The target is a DUF1659 domain-containing protein from Bacillales.

Target sequence: MADQIPVSSTLRIDFETGLTEKGDIAFKRRSFTNIKTEATAEQLFSTAVAISSVQNYPMSEVTRVDTYSLIG

Starting minibinder sequence: SEEEVEEEVLRKAREAVVALPAIFHEDVDEEYIEIIIDDVFETLFDVLDKIDEEGGASSSSRRRRRRRVLARLKSVKELSLEIIRERRR

Backbone model:
Amino acid sequence: MADQIPVSSTLRIDFETGLTEKGDIAFKRRSFTNIKTEATAEQLFSTAVAISSVQNYPMSEVTRVDTYSLIG
Amino acid sequence: SEEEVEEEVLRKAREAVVALPAIFHEDVDEEYIEIIIDDVFETLFDVLDKIDEEGGASSSSRRRRRRRVLARLKSVKELSLEIIRERRR
């Protein structure tokens, strides 16, 4: 029997920061590793909103990335 | 006013930095948290620098505001780190 064990979680926030020299939309990604695997989506989103409020750039996307170890 | 803008920006920075410990694993490296907080502060200084530039502030005036704001943010950063330390108990 295989099982999966939560290993790590990462919160990722993307911001639209302007235009590149070529005229494309510029993005900035902030990644926060070592997040509690049991953190809820609500906790993570609320924190992302708080972080984004310090600056004027609009949030484009908030993502969580979870990693699991498989054992058998 | 500029004082009101500065206070609002500092209040928002405090809220963000205090929220960070709750989502991180209890064994997170303090140095990592410190780096994240410093990055958030850099974003805040970009906002304040634009305000000073539009107001025609001298370079020495901008440096004094940066020093003043950084000093106030230091206590906020230590609060966040202290929360992390206490969870290890």

All structures and binding effects described here come from computation, not experiment.

The first variant combines Ile23→Leu and Glu34→Asp. Binder Ile23 packs against target Ile35, Gln43, Leu44 and Thr47 and forms a backbone hydrogen bond with Lys36, while Glu34 has no steady contact. The variant is predicted to bind better, and both substitutions are kept. Leu23 retains these contacts and may fit the largely nonpolar pocket better, though its contribution is not isolated.

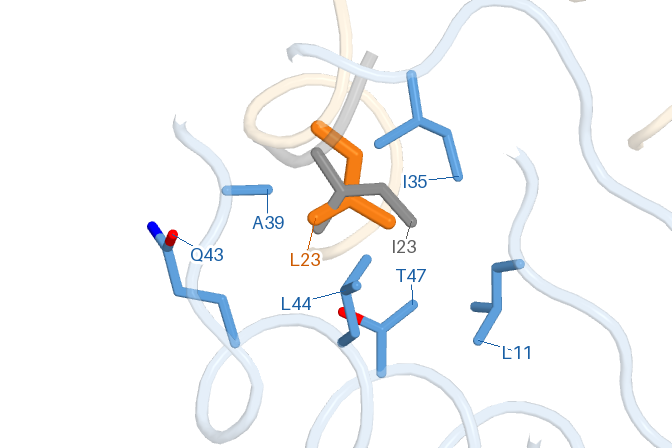
Ile23→Leu beside target Ile35, Gln43, Leu44 and Thr47, with the old side chain gray, the new one orange and target residues blue. These views use one predicted model apiece and draw its polar contacts as dashes; the text counts only contacts that most of the models share.

Tyr32→Asp replaces a second-helix residue that packs against and hydrogen-bonds to target Thr33. Computed binding goes down, and no reliable pose emerges. Aspartate is probably too short to reproduce tyrosine's contacts with this strand.

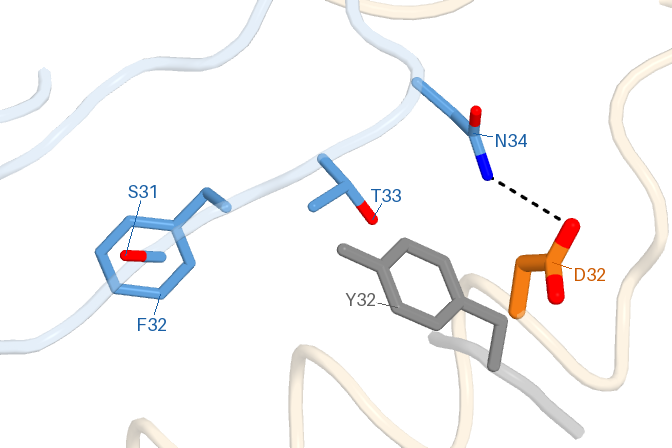
Tyr32→Asp near target Phe32, Thr33 and Asn34.

Leu23→Asp changes the first-helix residue nestled among target Ile35, Gln43, Leu44 and Thr47. This is predicted to diminish binding sharply, leaving the pose uncertain. Burying a charge in this pocket is likely costly.

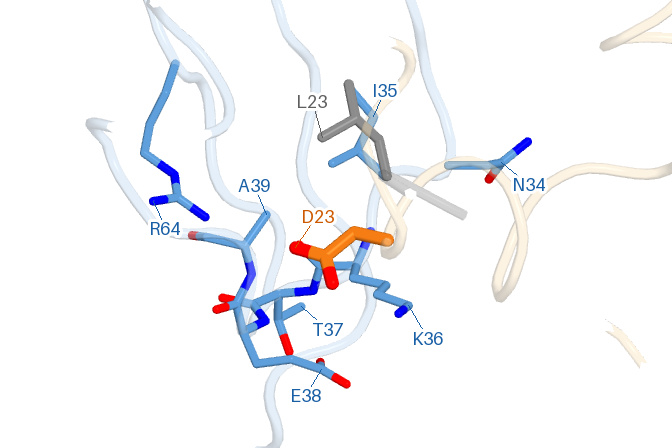
Leu23→Asp overlaid on the earlier pose, near target Ile35 and Lys36.

Asp39→Ala and Leu44→Tyr alter the second helix, where Asp39 hydrogen-bonds to target Arg30 and Leu44 packs against target Val54. The pair is predicted to bind worse. Ala39 only grazes the target and Tyr44 makes no steady contact, so either loss could be responsible.

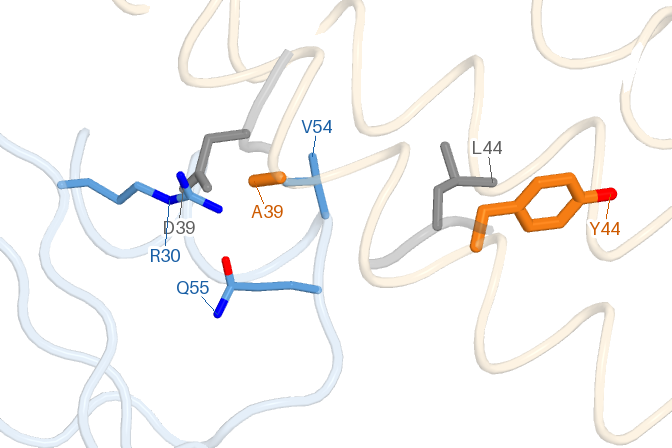
Asp39→Ala and Leu44→Tyr near target Arg30, Val54 and Gln55.

Val9→Leu, at a first-helix position that brushes target Val54, accompanies Asp39→Asn at the Arg30 contact. Computed binding is essentially unchanged, and neither is kept. Leu9 packs against Val54 and Asn39 preserves the hydrogen bond, but binder Val40 loses contact with target Phe32, so small effects may cancel.

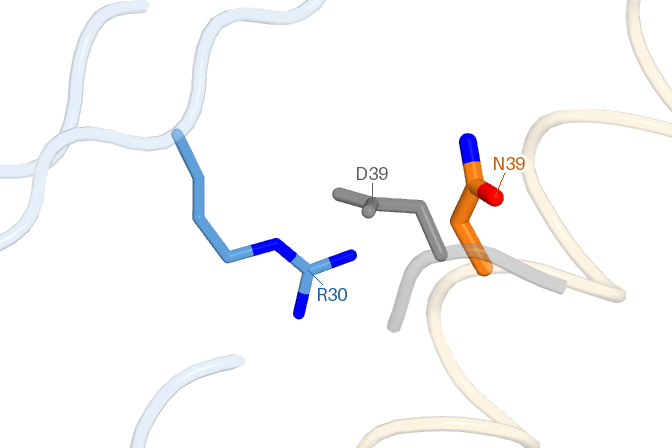
Asp39→Asn beside target Arg30.

Ala19→Met and Ala71→Arg change a first-helix residue that grazes target Thr47 and a third-helix residue with no steady contact. Together they are predicted to boost binding, and both join the best design so far. Met19 reaches the target helix at Ser46 and Thr47, while Arg71 makes no lasting contact. The added packing is a plausible but unproven cause.

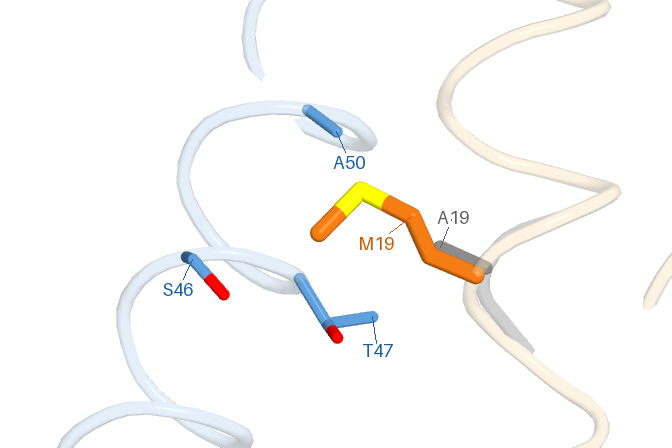
Ala19→Met beside target Ser46, Thr47 and Ala50.

His25→Gly removes a loop side chain that rests against target Lys36. Computed binding goes down steeply, with no dependable pose. Glycine gives up that packing and may also loosen the loop following Leu23.

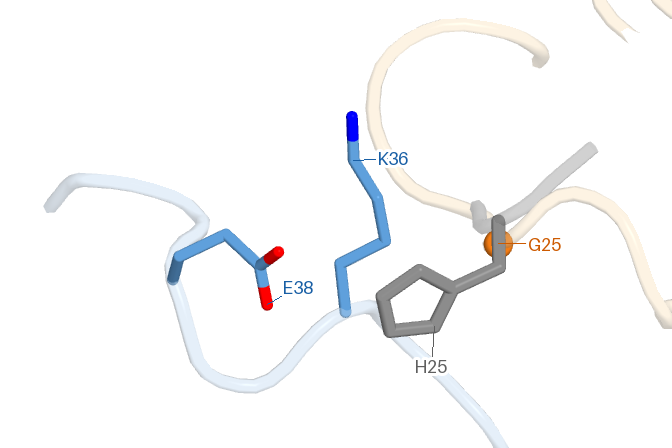
His25→Gly near target Lys36 and Glu38.

Leu20→Tyr changes a first-helix residue lightly touching target Thr47 and Ile51, and Leu23→Glu changes the one in the Ile35 pocket. The variant is predicted to bind much worse and has no reliable pose. As with aspartate, a buried charge at position 23 could suffice to explain this, leaving tyrosine's effect unknown.

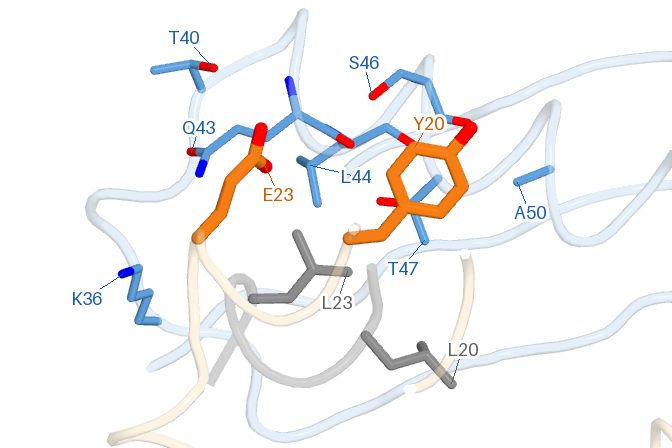
Leu20→Tyr and Leu23→Glu overlaid on the earlier pose, near target Gln43, Leu44 and Thr47.

His25→Gly, at the Lys36 contact, returns with Val47→Ala, whose second-helix valine packs against target Gln55. Computed binding goes down substantially. Gly25 scarcely reaches Lys36, Ala47 has no steady partner, and binder Ala22 loses its backbone hydrogen bond to Lys36. Because Gly25 alone causes a large predicted loss, Ala47 cannot be judged.

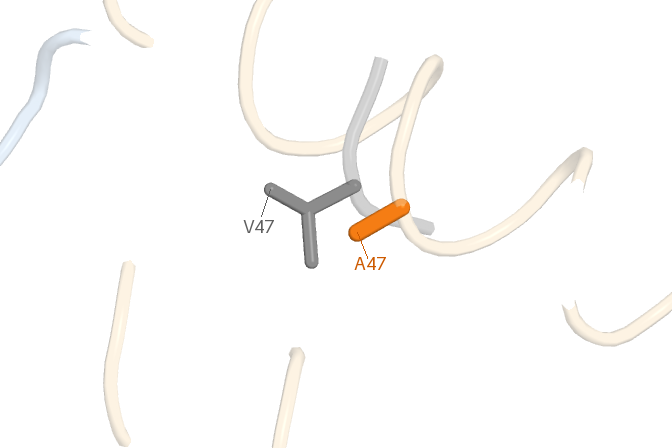
Val47→Ala, with no target residue close enough to be drawn.

Ala22→Asp and Tyr32→Phe affect residues that hydrogen-bond to target Lys36 (through the Ala22 backbone) and Thr33, respectively. They are predicted to diminish binding greatly, and the pose is unresolved. Phenylalanine lacks tyrosine's hydrogen-bonding hydroxyl, and aspartate may disturb the end of the first helix, but the effects cannot be separated.

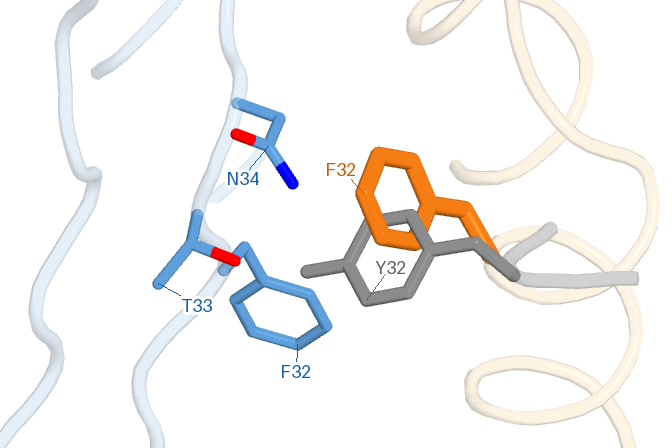
Tyr32→Phe overlaid on the earlier pose, near target Phe32, Thr33 and Asn34.

Val40→Ala shortens a second-helix side chain now packed against target Ile51. The variant is predicted to bind better and becomes the best design so far. Ala40 merely brushes target Val54, but binder Glu15, Leu20 and His25 gain contacts with Ala50, Phe32 and Glu38, respectively, while several others disappear. The smaller side chain may let the binder settle more favorably.

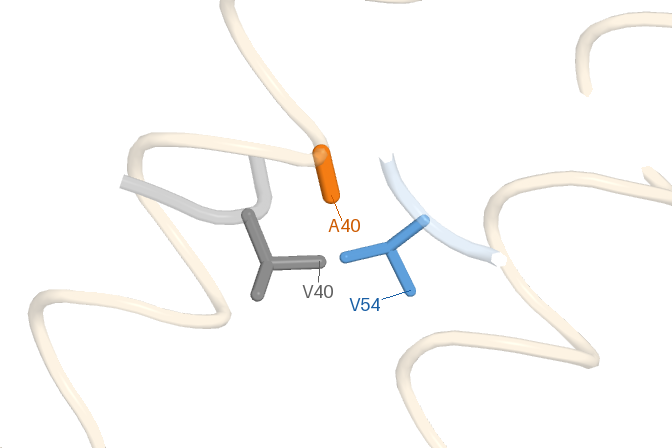
Val40→Ala beside target Val54.

Glu2→Leu and Lys12→Arg both lie in the first helix, where Glu2 has no steady partner and Lys12 packs against target Ser53. Computed binding goes up, and both are carried forward. Arg12 adds a hydrogen bond to the Ser53 backbone, binder Asp39 gains a salt bridge with target Lys28, and Leu2 makes no lasting contact. Arginine's guanidinium group may suit the exposed carbonyl near the target helix's end, although it is not tested alone.

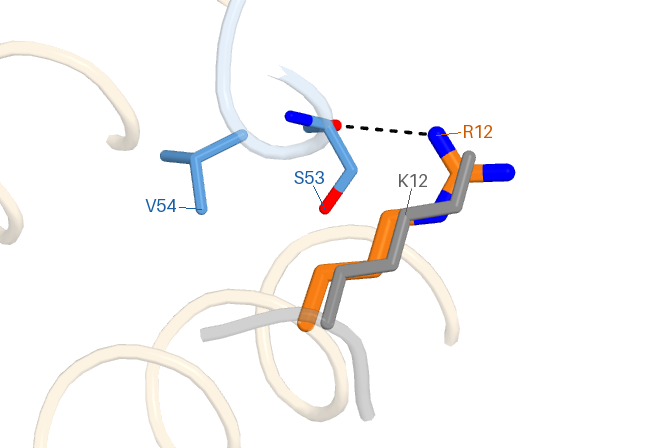
Lys12→Arg beside target Ser53 and Val54.

Phe24→Gln replaces a loop residue packed against target Asn34 and Ile35, alongside Asp46→Thr at a second-helix position without steady contacts. This variant is predicted to bind worse. Gln24 hydrogen-bonds to the Thr33 backbone and still touches Asn34, but both it and binder Leu23 lose contact with Ile35. Thr46 gains no partner. The new polar bond probably cannot replace the nonpolar packing.

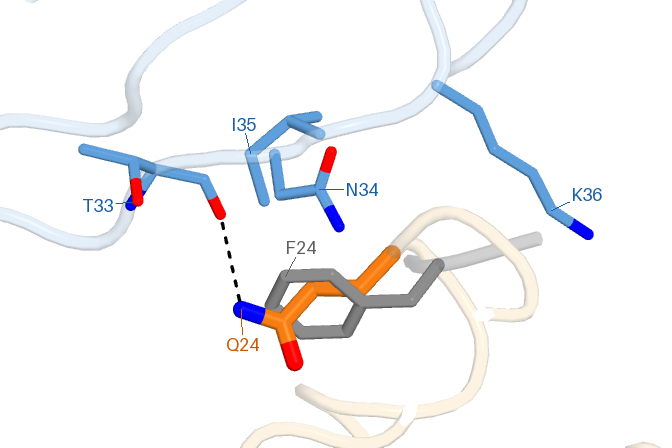
Phe24→Gln beside target Thr33, Asn34 and Ile35.

Tyr32→Asp is next paired with Asp46→Thr. Binder Tyr32 now packs against target Phe32 and hydrogen-bonds to Thr33, while Asp46 has no steady contact. Computed binding goes down markedly. Asp32 still touches Phe32 but loses the Thr33 bonds, and Thr46 only grazes Asn56. Given the earlier Asp32 result, losing tyrosine is the likelier cause.

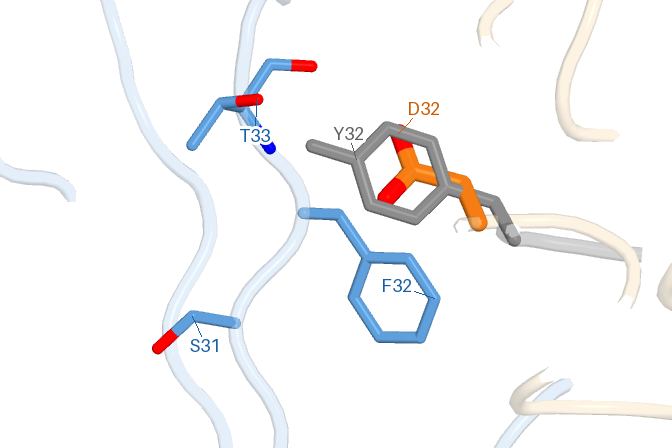
Tyr32→Asp beside target Phe32 and Thr33.

Leu20→Ile and Phe24→Leu change binder residues that pack against target Phe32 and against Asn34 and Ile35, respectively. The combination is predicted to bind far worse. The pose shifts, both new side chains make only glancing contacts, and the hydrogen bonds from Ala22 to Lys36 and His25 to Glu38 disappear. Shape appears to matter here as well as hydrophobicity, though neither substitution is isolated.

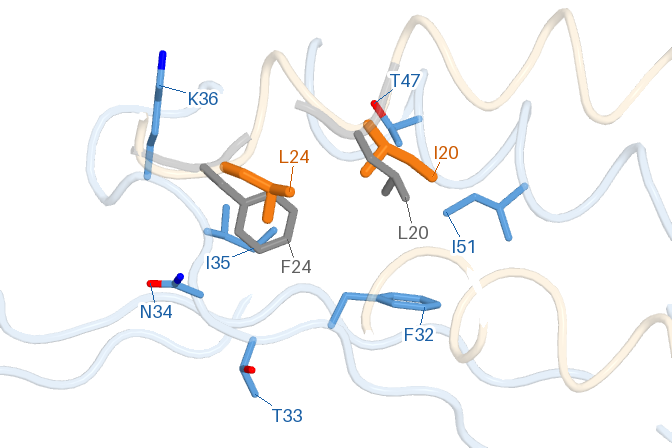
Leu20→Ile and Phe24→Leu near target Phe32, Asn34, Ile35 and Thr47.

His25→Tyr and Ala40→Gly alter the loop residue contacting target Lys36 and Glu38 and the helix residue brushing Val54. They are predicted to diminish binding. Tyr25 keeps both partners and adds hydrogen bonds to Thr37, and Gly40 still brushes Val54, but binder Asp39 loses its Lys28 salt bridge. The contacts do not clearly explain the result; glycine may destabilize the helix.

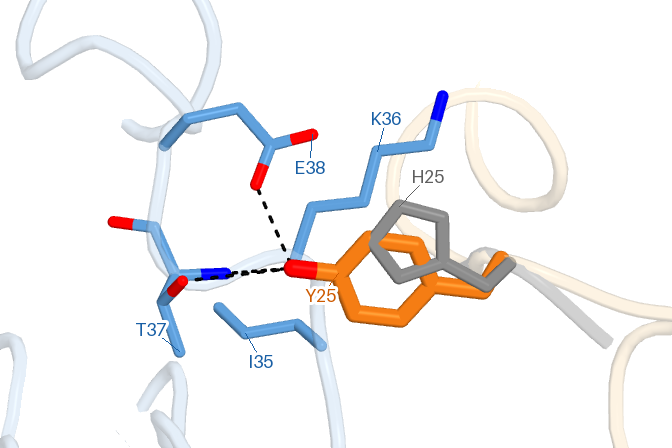
His25→Tyr beside target Lys36, Thr37 and Glu38.

The best design overall carries Glu2→Leu, Lys12→Arg, Ala19→Met, Ile23→Leu, Glu34→Asp, Val40→Ala and Ala71→Arg. It is predicted to bind far better than the starting design, with a confidently modelled interface.

Final sequence: SLEEVEEEVLRRAREAVVMLPALFHEDVDEEYIDIIIDDAFETLFDVLDKIDEEGGASSSSRRRRRRRVLRRLKSVKELSLEIIRERRR

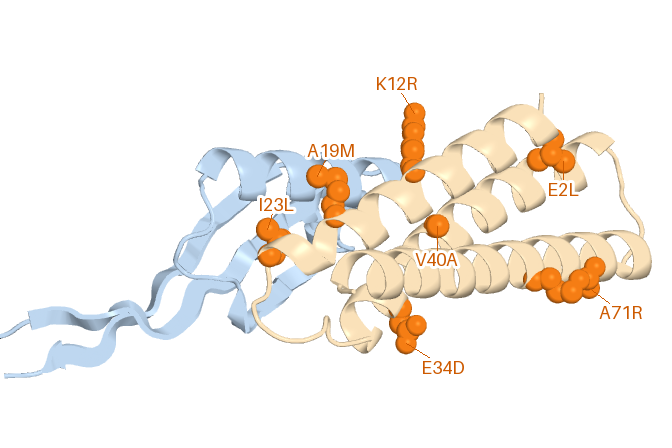
The final complex, with the target pale blue, the binder pale orange and side chains that differ from the start as orange spheres.

Against this target, the predictions favor a nonpolar residue such as leucine at binder position 23, filling the pocket at target Ile35, Leu44 and Thr47 while its backbone bonds to Lys36. In the adjoining loop, they favor aromatic Phe24 against Ile35 and His25 against Lys36 and Glu38, with Tyr32 hydrogen-bonding to the strand at Thr33. Along the target helix, the longer side chains of Met19 and Arg12 appear useful, although each arrives with another substitution. Position 40 prefers alanine to valine, and position 39 appears to suit a polar partner for target Arg30. The predictions disfavor acidic residues at 23 and 32 and glycine at 25, and, less certainly, losing the ring at 24 or placing glycine at 40.